Scientist: The target is the ethyl tert-butyl ether degradation protein EthD from Hydrocarboniphaga effusa.

Target sequence: MTQASQFEIHMFMAVARVARGGRFPVGEHHPMLVLLRQHAGSDHDFDAAEIAVLRGGWTEIDFTKAGTLPPEAAEQTDEPFASCYAEALRDGSSLMVYDTIVEPKPAEKKAQSPEHPH

Starting minibinder: MKKKKRYIFLLRFLYFMFDPKEKKIMDKFLEKLEASDDDEPDEEFQKKMGEFMKEIYEEARKQ

The two are predicted to dock like this:
């Protein structure tokens, strides 16, 4: 057992919109896995997950699932998972972002911002 | 070792979290991984993972 045994990693599935340009153009929506270091046995903290995503330069975050990684996760060597897991333990959070573009929810967007309404 | 076996932990964890429709999407993805070359570039595999994640998200947000 390591000193981190009182911690565990929580994983959140989300799609978010690029707010800070760089790897992707601003405005694209991308799927991601969010890894958070949390005290063992704690509830899944979506507010903390949202903060981590916002810090990464994303906005309009839509979470769909959350789960607790078992201790065996520390033994995995496959990339990019192993590096993201280690980063989350070291820094508190990590984002595993995929290149695929997802369409935003049209019903909510249509209700607020139809073409040429204002 | 097949890439499916190298990623078995993450896929099993996600599978456990999924509902029946999401599990069907995972099953199709696993078939795709079984057909892929073990020497497939990491970029192509990450593209497949991204499409899978998109399909899961789209199914999940219907609920």
């Amino acid at each position: 057992m390591t000193q981190a045994s009182q911690f565990e990693i929580h994983m959140f599935m989300a799609v978010a919109r690029v707010a800070r340009g760089g790897r992707f153009p601003v405005g694209e929506h991308h799927p991601m896995l969010v890894l958070l270091r949390q005290h063992a046995g704690s509830d899944h903290d979506f507010d903390a997950a949202e903060i981590a995503v916002l810090r990464g330069g994303w906005t309009e975050i839509d979470f769909t699932k959350a789960g607790t990684l078992p201790p065996e996760a520390a033994e995995q060597t496959d990339e990019p998972f192993a590096s993201c897991y280690a980063e989350a333990l070291r820094d508190g959070s990590s984002l595993m972002v995929y290149d695929t573009i997802v369409e935003p929810k049209p019903a909510e967007k249509k209700a607020q911002s139809p073409e040429h309404p204002h | 070792m097949k890439k499916k076996k190298r990623y078995i932990f993450l896929l099993r964890f996600l599978y456990f979290m999924f509902d029946p429709k999401e599990k069907k999407i995972m099953d199709k993805f696993l078939e795709k991984l079984e057909a892929s070359d073990d020497d497939e570039p990491d970029e192509e595999f990450q593209k497949k993972m991204g499409e899978f994640m998109k399909e899961i998200y789209e199914e999940a947000r219907k609920q």

Colleague: All structures and binding outcomes here are computed predictions, not measurements.

Scientist: The first mutant puts methionine in place of Leu14, which sits in the binder's first helix and only grazes the target's Met11 and Met13. I can only budget for better binding. Does it qualify?

Colleague: It qualifies; predicted binding goes up, making this the current lead. Met14 settles against the target's Met13, as does the binder's Met17. A longer, flexible side chain probably reaches this nonpolar patch more easily.

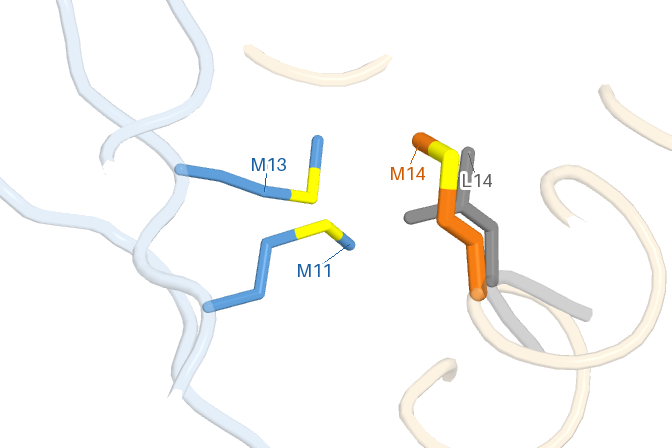
Methionine in place of Leu14 near target Met11 and Met13, with the old side chain gray, the new one orange and target residues blue. The close-ups each come from a single predicted structure, whose polar contacts are dashed; the description keeps to bonds found in a majority of the models.

Scientist: Next come leucine in place of Phe18, a loop residue touching the target's Met13, and glutamate in place of Lys48, in the third helix without lasting target contact. Is this mutant worse than the current lead?

Colleague: No, their predicted binding is comparable, so neither edit is kept. Neither new residue holds a contact, suggesting that Phe18's contact is dispensable.

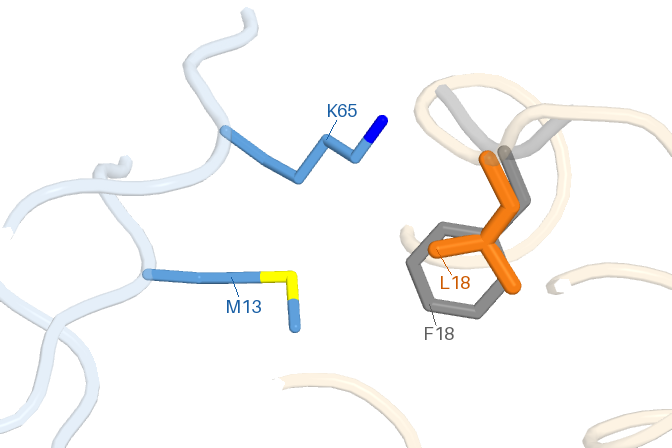
Leucine in place of Phe18, with target Met13 and Lys65.

Scientist: In the first helix, take glutamine in place of Arg6, which touches the target's Asp78, and leucine in place of Met17, which touches its Met13, Ala66 and Gly67. Does that strengthen or weaken the complex?

Colleague: It weakens the modelled complex. Gln6 keeps Asp78 and adds hydrogen bonds to the target backbone at Glu79 and Phe81, but Leu17 retains only Gly67. Lost packing may outweigh the new bonds, though the edits' effects can't be separated.

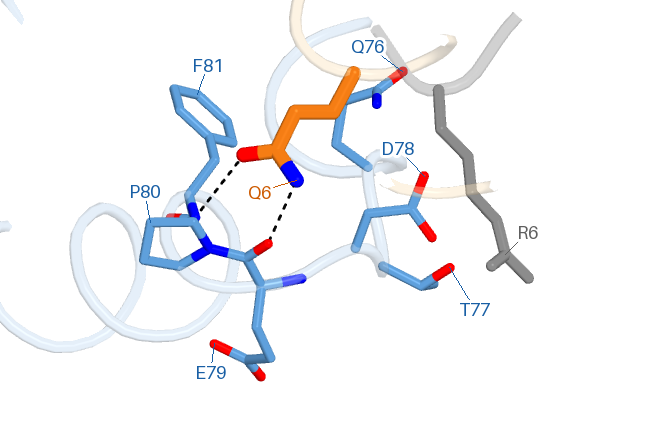
Glutamine in place of Arg6, with target Asp78, Glu79 and Phe81.

Scientist: The binder's third-helix Tyr57 lies against the target's Val15, Asp62, Thr64 and Val102, and hydrogen-bonds to Asp62. Does tryptophan in place of Tyr57 reduce affinity?

Colleague: Yes, predicted affinity decreases. Trp57 keeps the other partners but loses Asp62, hydrogen bond included. Tyrosine's hydroxyl probably meets that carboxylate in a way the bulkier indole cannot.

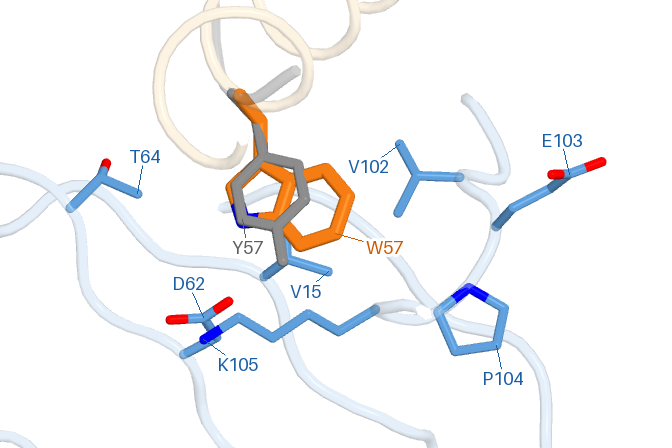
Tryptophan in place of Tyr57, with target Val15, Asp62, Thr64 and Val102.

Scientist: In the same helix, Met53 touches the target's Met13, Pro31, Leu33 and Tyr98, while Ile56 touches Met13. Do valine in place of Met53 and leucine in place of Ile56 together earn room in my budget?

Colleague: They don't; computed binding goes down. Leu56 still meets Met13, but Val53 loses Met13 and Leu33, and the binder's distant Phe9 also sheds contacts. Valine may be too short here, although the leucine could share the blame.

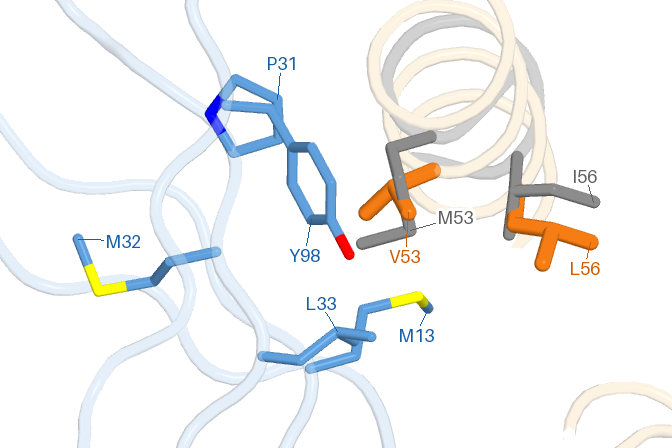
Valine in place of Met53 and leucine in place of Ile56, with target Met13, Pro31, Leu33 and Tyr98.

Scientist: The binder's Glu51, also in the third helix, hydrogen-bonds through its backbone to the target's Thr100. Is binding worse with asparagine in place of Glu51?

Colleague: No, the predictions are comparable, and the current lead stays. Asn51 keeps that bond and adds a side-chain one to Thr100, while the binder's Arg61 gains a salt bridge to the target's Asp62. These polar contacts may only repay the cost of displacing water.

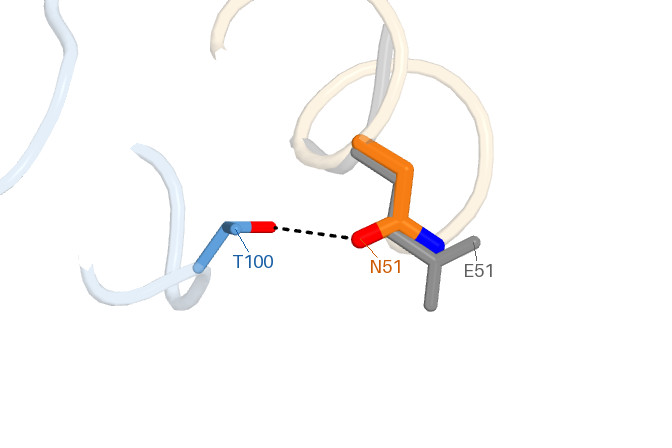
Asparagine in place of Glu51, with target Thr100.

Scientist: Now combine leucine in place of Phe18 with histidine in place of Glu51. The old residues contact the target's Met13 and Thr100, respectively. Is the complex stronger or weaker?

Colleague: It is predicted to be stronger, and both edits join Met14 in the current lead. Leu18 just brushes the target's Lys65, His51 keeps the backbone bond to Thr100, and the binder's Tyr7 picks up the target's Pro80. These contacts don't clearly explain the gain, and neither edit can claim it alone.

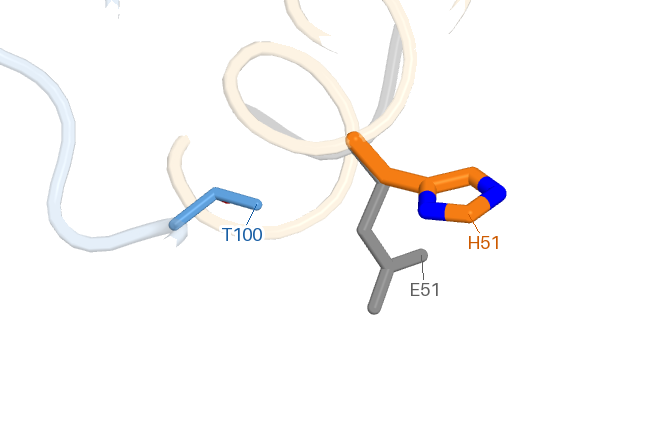
Histidine in place of Glu51, with target Thr100.

Scientist: The binder's first-helix Arg6 now only skims the target's Asp78. Does lysine in place of Arg6 lower affinity?

Colleague: No, expected affinity is steady, so arginine stays. Lys6 rests against Asp78, but the binder's Tyr7 loses its backbone bond to Asp78 and its contact with the target's Pro80. The charge is conserved, and the small changes may cancel.

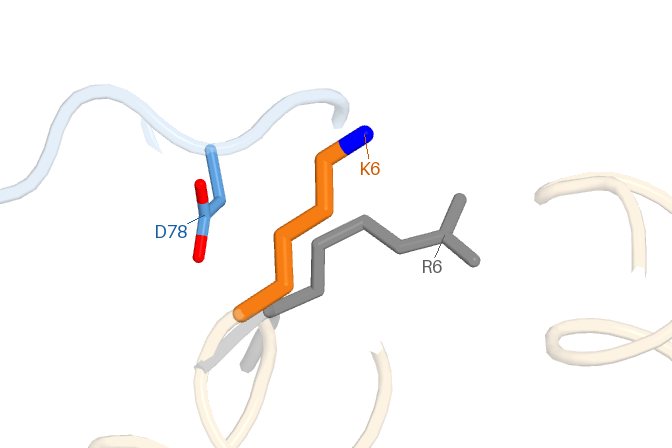
Lysine in place of Arg6, with target Asp78.

Scientist: The binder's third-helix Lys54 lies along the target's Thr100 and Val102. Does isoleucine in place of Lys54 qualify as an improvement?

Colleague: It doesn't; predicted binding falls. Ile54 touches both residues, but the binder's His51 loses its backbone bond to Thr100, and its Tyr7 leaves the target's Pro80. A side chain branched near the backbone may fit less well than flexible lysine.

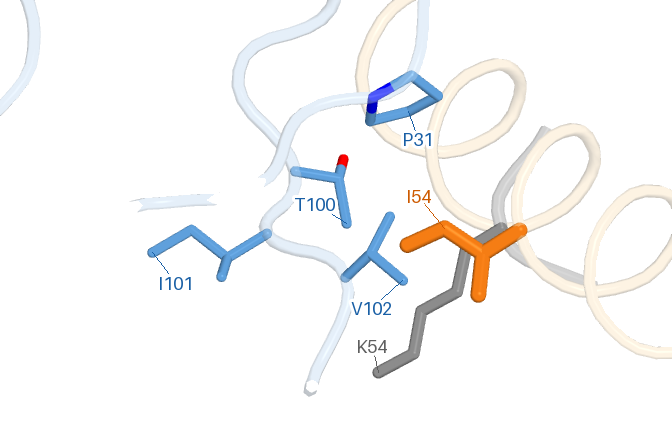
Isoleucine in place of Lys54, with target Thr100 and Val102.

Scientist: At that same contact with Thr100 and Val102, is a mutant with aspartate in place of Lys54 worse than the current lead?

Colleague: Yes, far worse in the prediction. Asp54 reaches only Val102, and the binder's Tyr7 and Phe9 lose some contacts too. Aspartate is probably too short to span both partners, and the reversed charge may add a penalty.

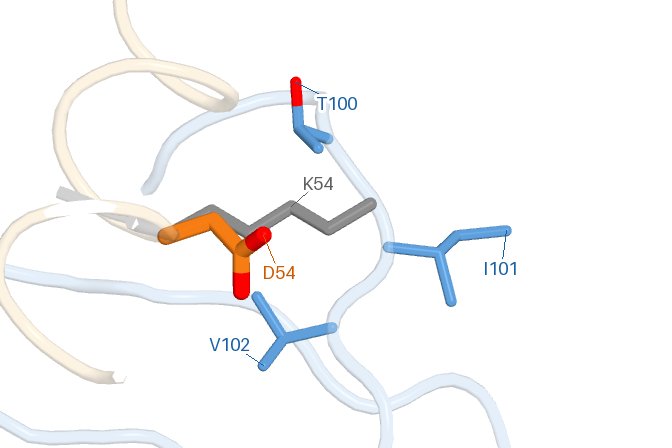
Aspartate in place of Lys54, with target Thr100, Ile101 and Val102.

Scientist: Return to the binder's Tyr57, bonded to the target's Asp62 and nestled against its Val15, Thr64 and Val102. Does aspartate in place of Tyr57 strengthen or weaken the complex?

Colleague: It weakens it, by the prediction. Asp57 retains packing only with Val15 and brings a negative charge close to Asp62. Repulsion and the loss of the ring and its hydrogen bond probably all contribute.

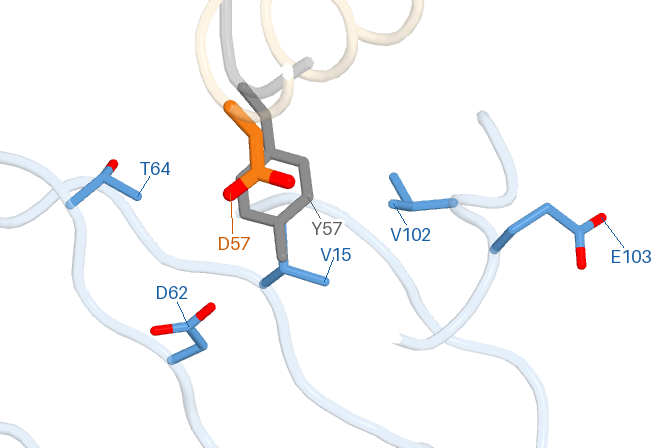
Aspartate in place of Tyr57, with target Val15, Asp62, Thr64 and Val102.

Scientist: In the third helix, try glutamate in place of His51, whose backbone bonds to the target's Thr100, with lysine in place of Arg61, which bonds to the target's Glu103 backbone and touches its Lys105. Does affinity drop?

Colleague: No, modelled affinity holds steady, and the current lead is unchanged. Glu51 keeps the backbone bond, which needs no particular side chain. Lys61 trades arginine's contacts for a salt bridge with the target's Asp62, possibly an even exchange.

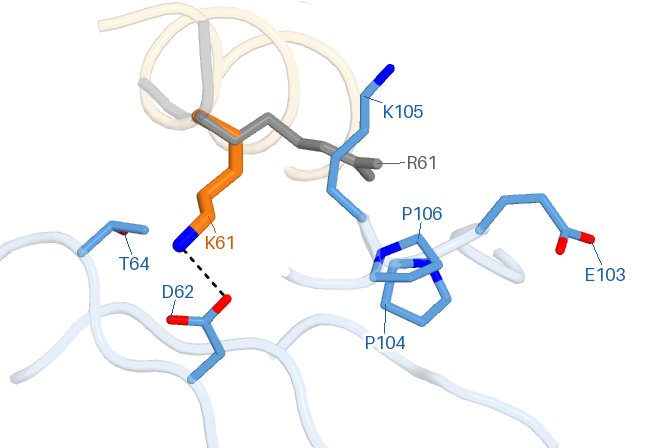
Lysine in place of Arg61, with target Asp62, Glu103 and Lys105.

Scientist: Consider threonine in place of Asp19, a loop residue grazing the target's Lys65, with asparagine in place of Lys54, the partner of its Thr100 and Val102. Is this mutant worth my budget?

Colleague: It isn't; predicted binding falls sharply. Thr19 still grazes Lys65, but the binder shifts position, and Asn54 leaves both partners for a faint contact with the target's Lys105. Losing lysine is the likelier cause, given the single edits there, though Thr19 may contribute.

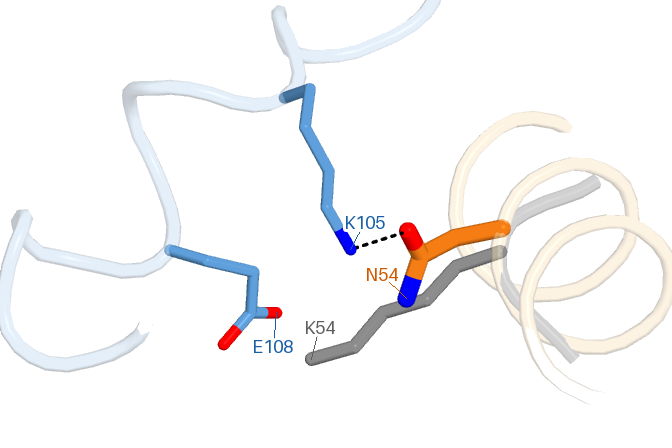
Asparagine in place of Lys54, with target Lys105 and Glu108 and the earlier binder overlaid on the mutant's pose.

Scientist: The binder's first-helix Phe9 sits against the target's Pro70, Glu72, Ala73, Gln76 and Phe81, and its second-helix Glu22 forms a salt bridge with the target's Lys65. Is binding worse with aspartate in place of Phe9 and arginine in place of Glu22?

Colleague: Yes, it is predicted to be far worse. The binder can't be placed reliably, so its new contacts are unknown. Aspartate would put a charge where a ring packs, and arginine would face a positive lysine. Either could be responsible.

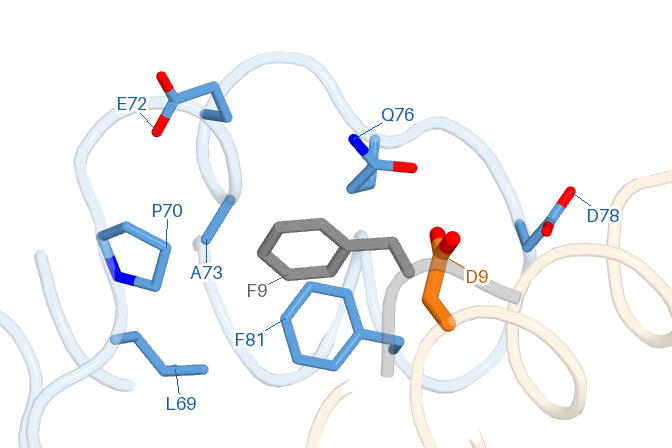
Aspartate in place of Phe9, overlaid on the earlier design's pose, with target Pro70, Glu72, Ala73, Gln76 and Phe81.

Scientist: Take glutamine in place of Arg6, which skims the target's Asp78, and glutamine in place of Lys54, which spans its Thr100 and Val102. Does the pair strengthen or weaken the complex?

Colleague: It greatly weakens the computed complex. Gln6 leans on Asp78, Gln54 holds only Val102, and the binder's Tyr7 loses contacts. Both edits remove a positive charge, so either may matter, but losing Thr100 echoes aspartate and asparagine at position 54.

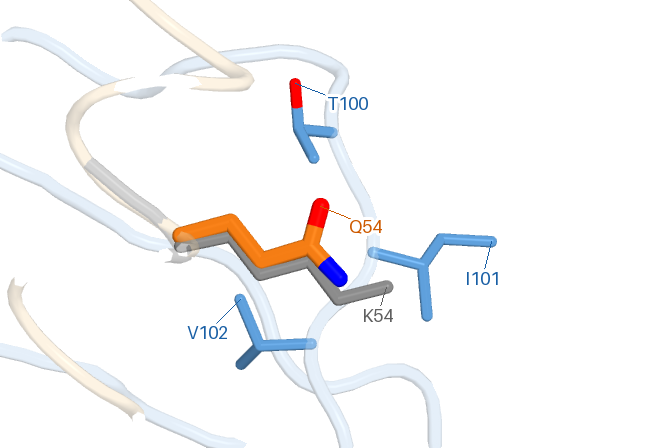
Glutamine in place of Lys54, with target Thr100, Ile101 and Val102.

Scientist: The binder's first-helix Tyr7 bonds through its backbone to the target's Asp78, hydrogen-bonds to the target's Glu79 backbone, and touches Glu79 and Pro80. Does arginine in place of Tyr7 reduce affinity?

Colleague: No, predicted affinity rises greatly, and this becomes the current lead. Arg7 gives up tyrosine's bonds to lie against Asp78 in a salt bridge. The binder's Lys3 also reaches Asp78, and its Arg6 engages the target's Gln76 and Glu75 backbone, although its Phe9 and Leu10 lose some packing. Positive charge probably suits this acidic stretch.

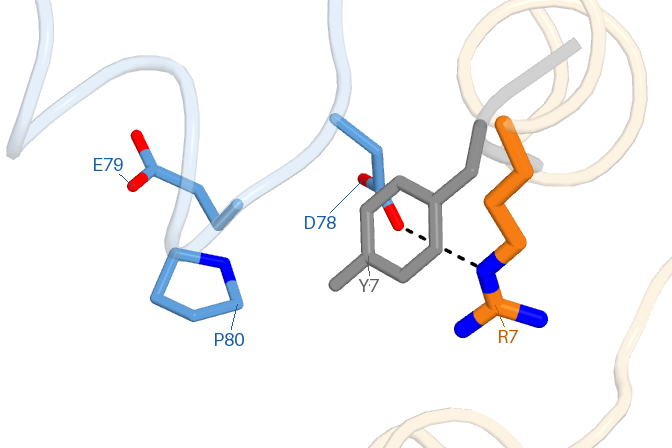
Arginine in place of Tyr7, with target Asp78, Glu79 and Pro80.

Scientist: Which design is best overall?

Colleague: That one, carrying arginine in place of Tyr7, methionine in place of Leu14, leucine in place of Phe18 and histidine in place of Glu51. It is predicted to bind far better than the start, with a confidently modelled interface.

Final sequence: MKKKKRRIFLLRFMYFMLDPKEKKIMDKFLEKLEASDDDEPDEEFQKKMGHFMKEIYEEARKQ

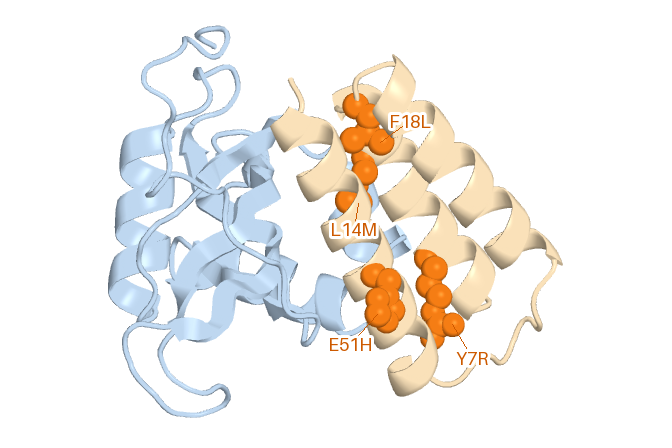
The whole final complex, with the target pale blue, the binder pale orange and side chains that differ from the start as orange spheres.

Scientist: What does this target want from a binder?

Colleague: In the binder's first helix, the predictions favor arginine at position 7, facing the target's Asp78, and methionine at 14, against its Met11 and Met13. The binder's Phe9, Leu10, Phe13 and Met17 extend that nonpolar face, and its Glu22 pairs with the target's Lys65, though none of these is tested alone.

In the third helix, they favor lysine at 54, spanning the target's Thr100 and Val102, tyrosine at 57, bonding to its Asp62, and probably methionine at 53, reaching its Met13 and Leu33. Binder positions 18, 51 and 61 appear more tolerant. The predictions argue against replacing Lys54 or Tyr57, shrinking well-packed nonpolar side chains, or bringing like charges together at the main contacts, and they don't reliably reward extra hydrogen bonds.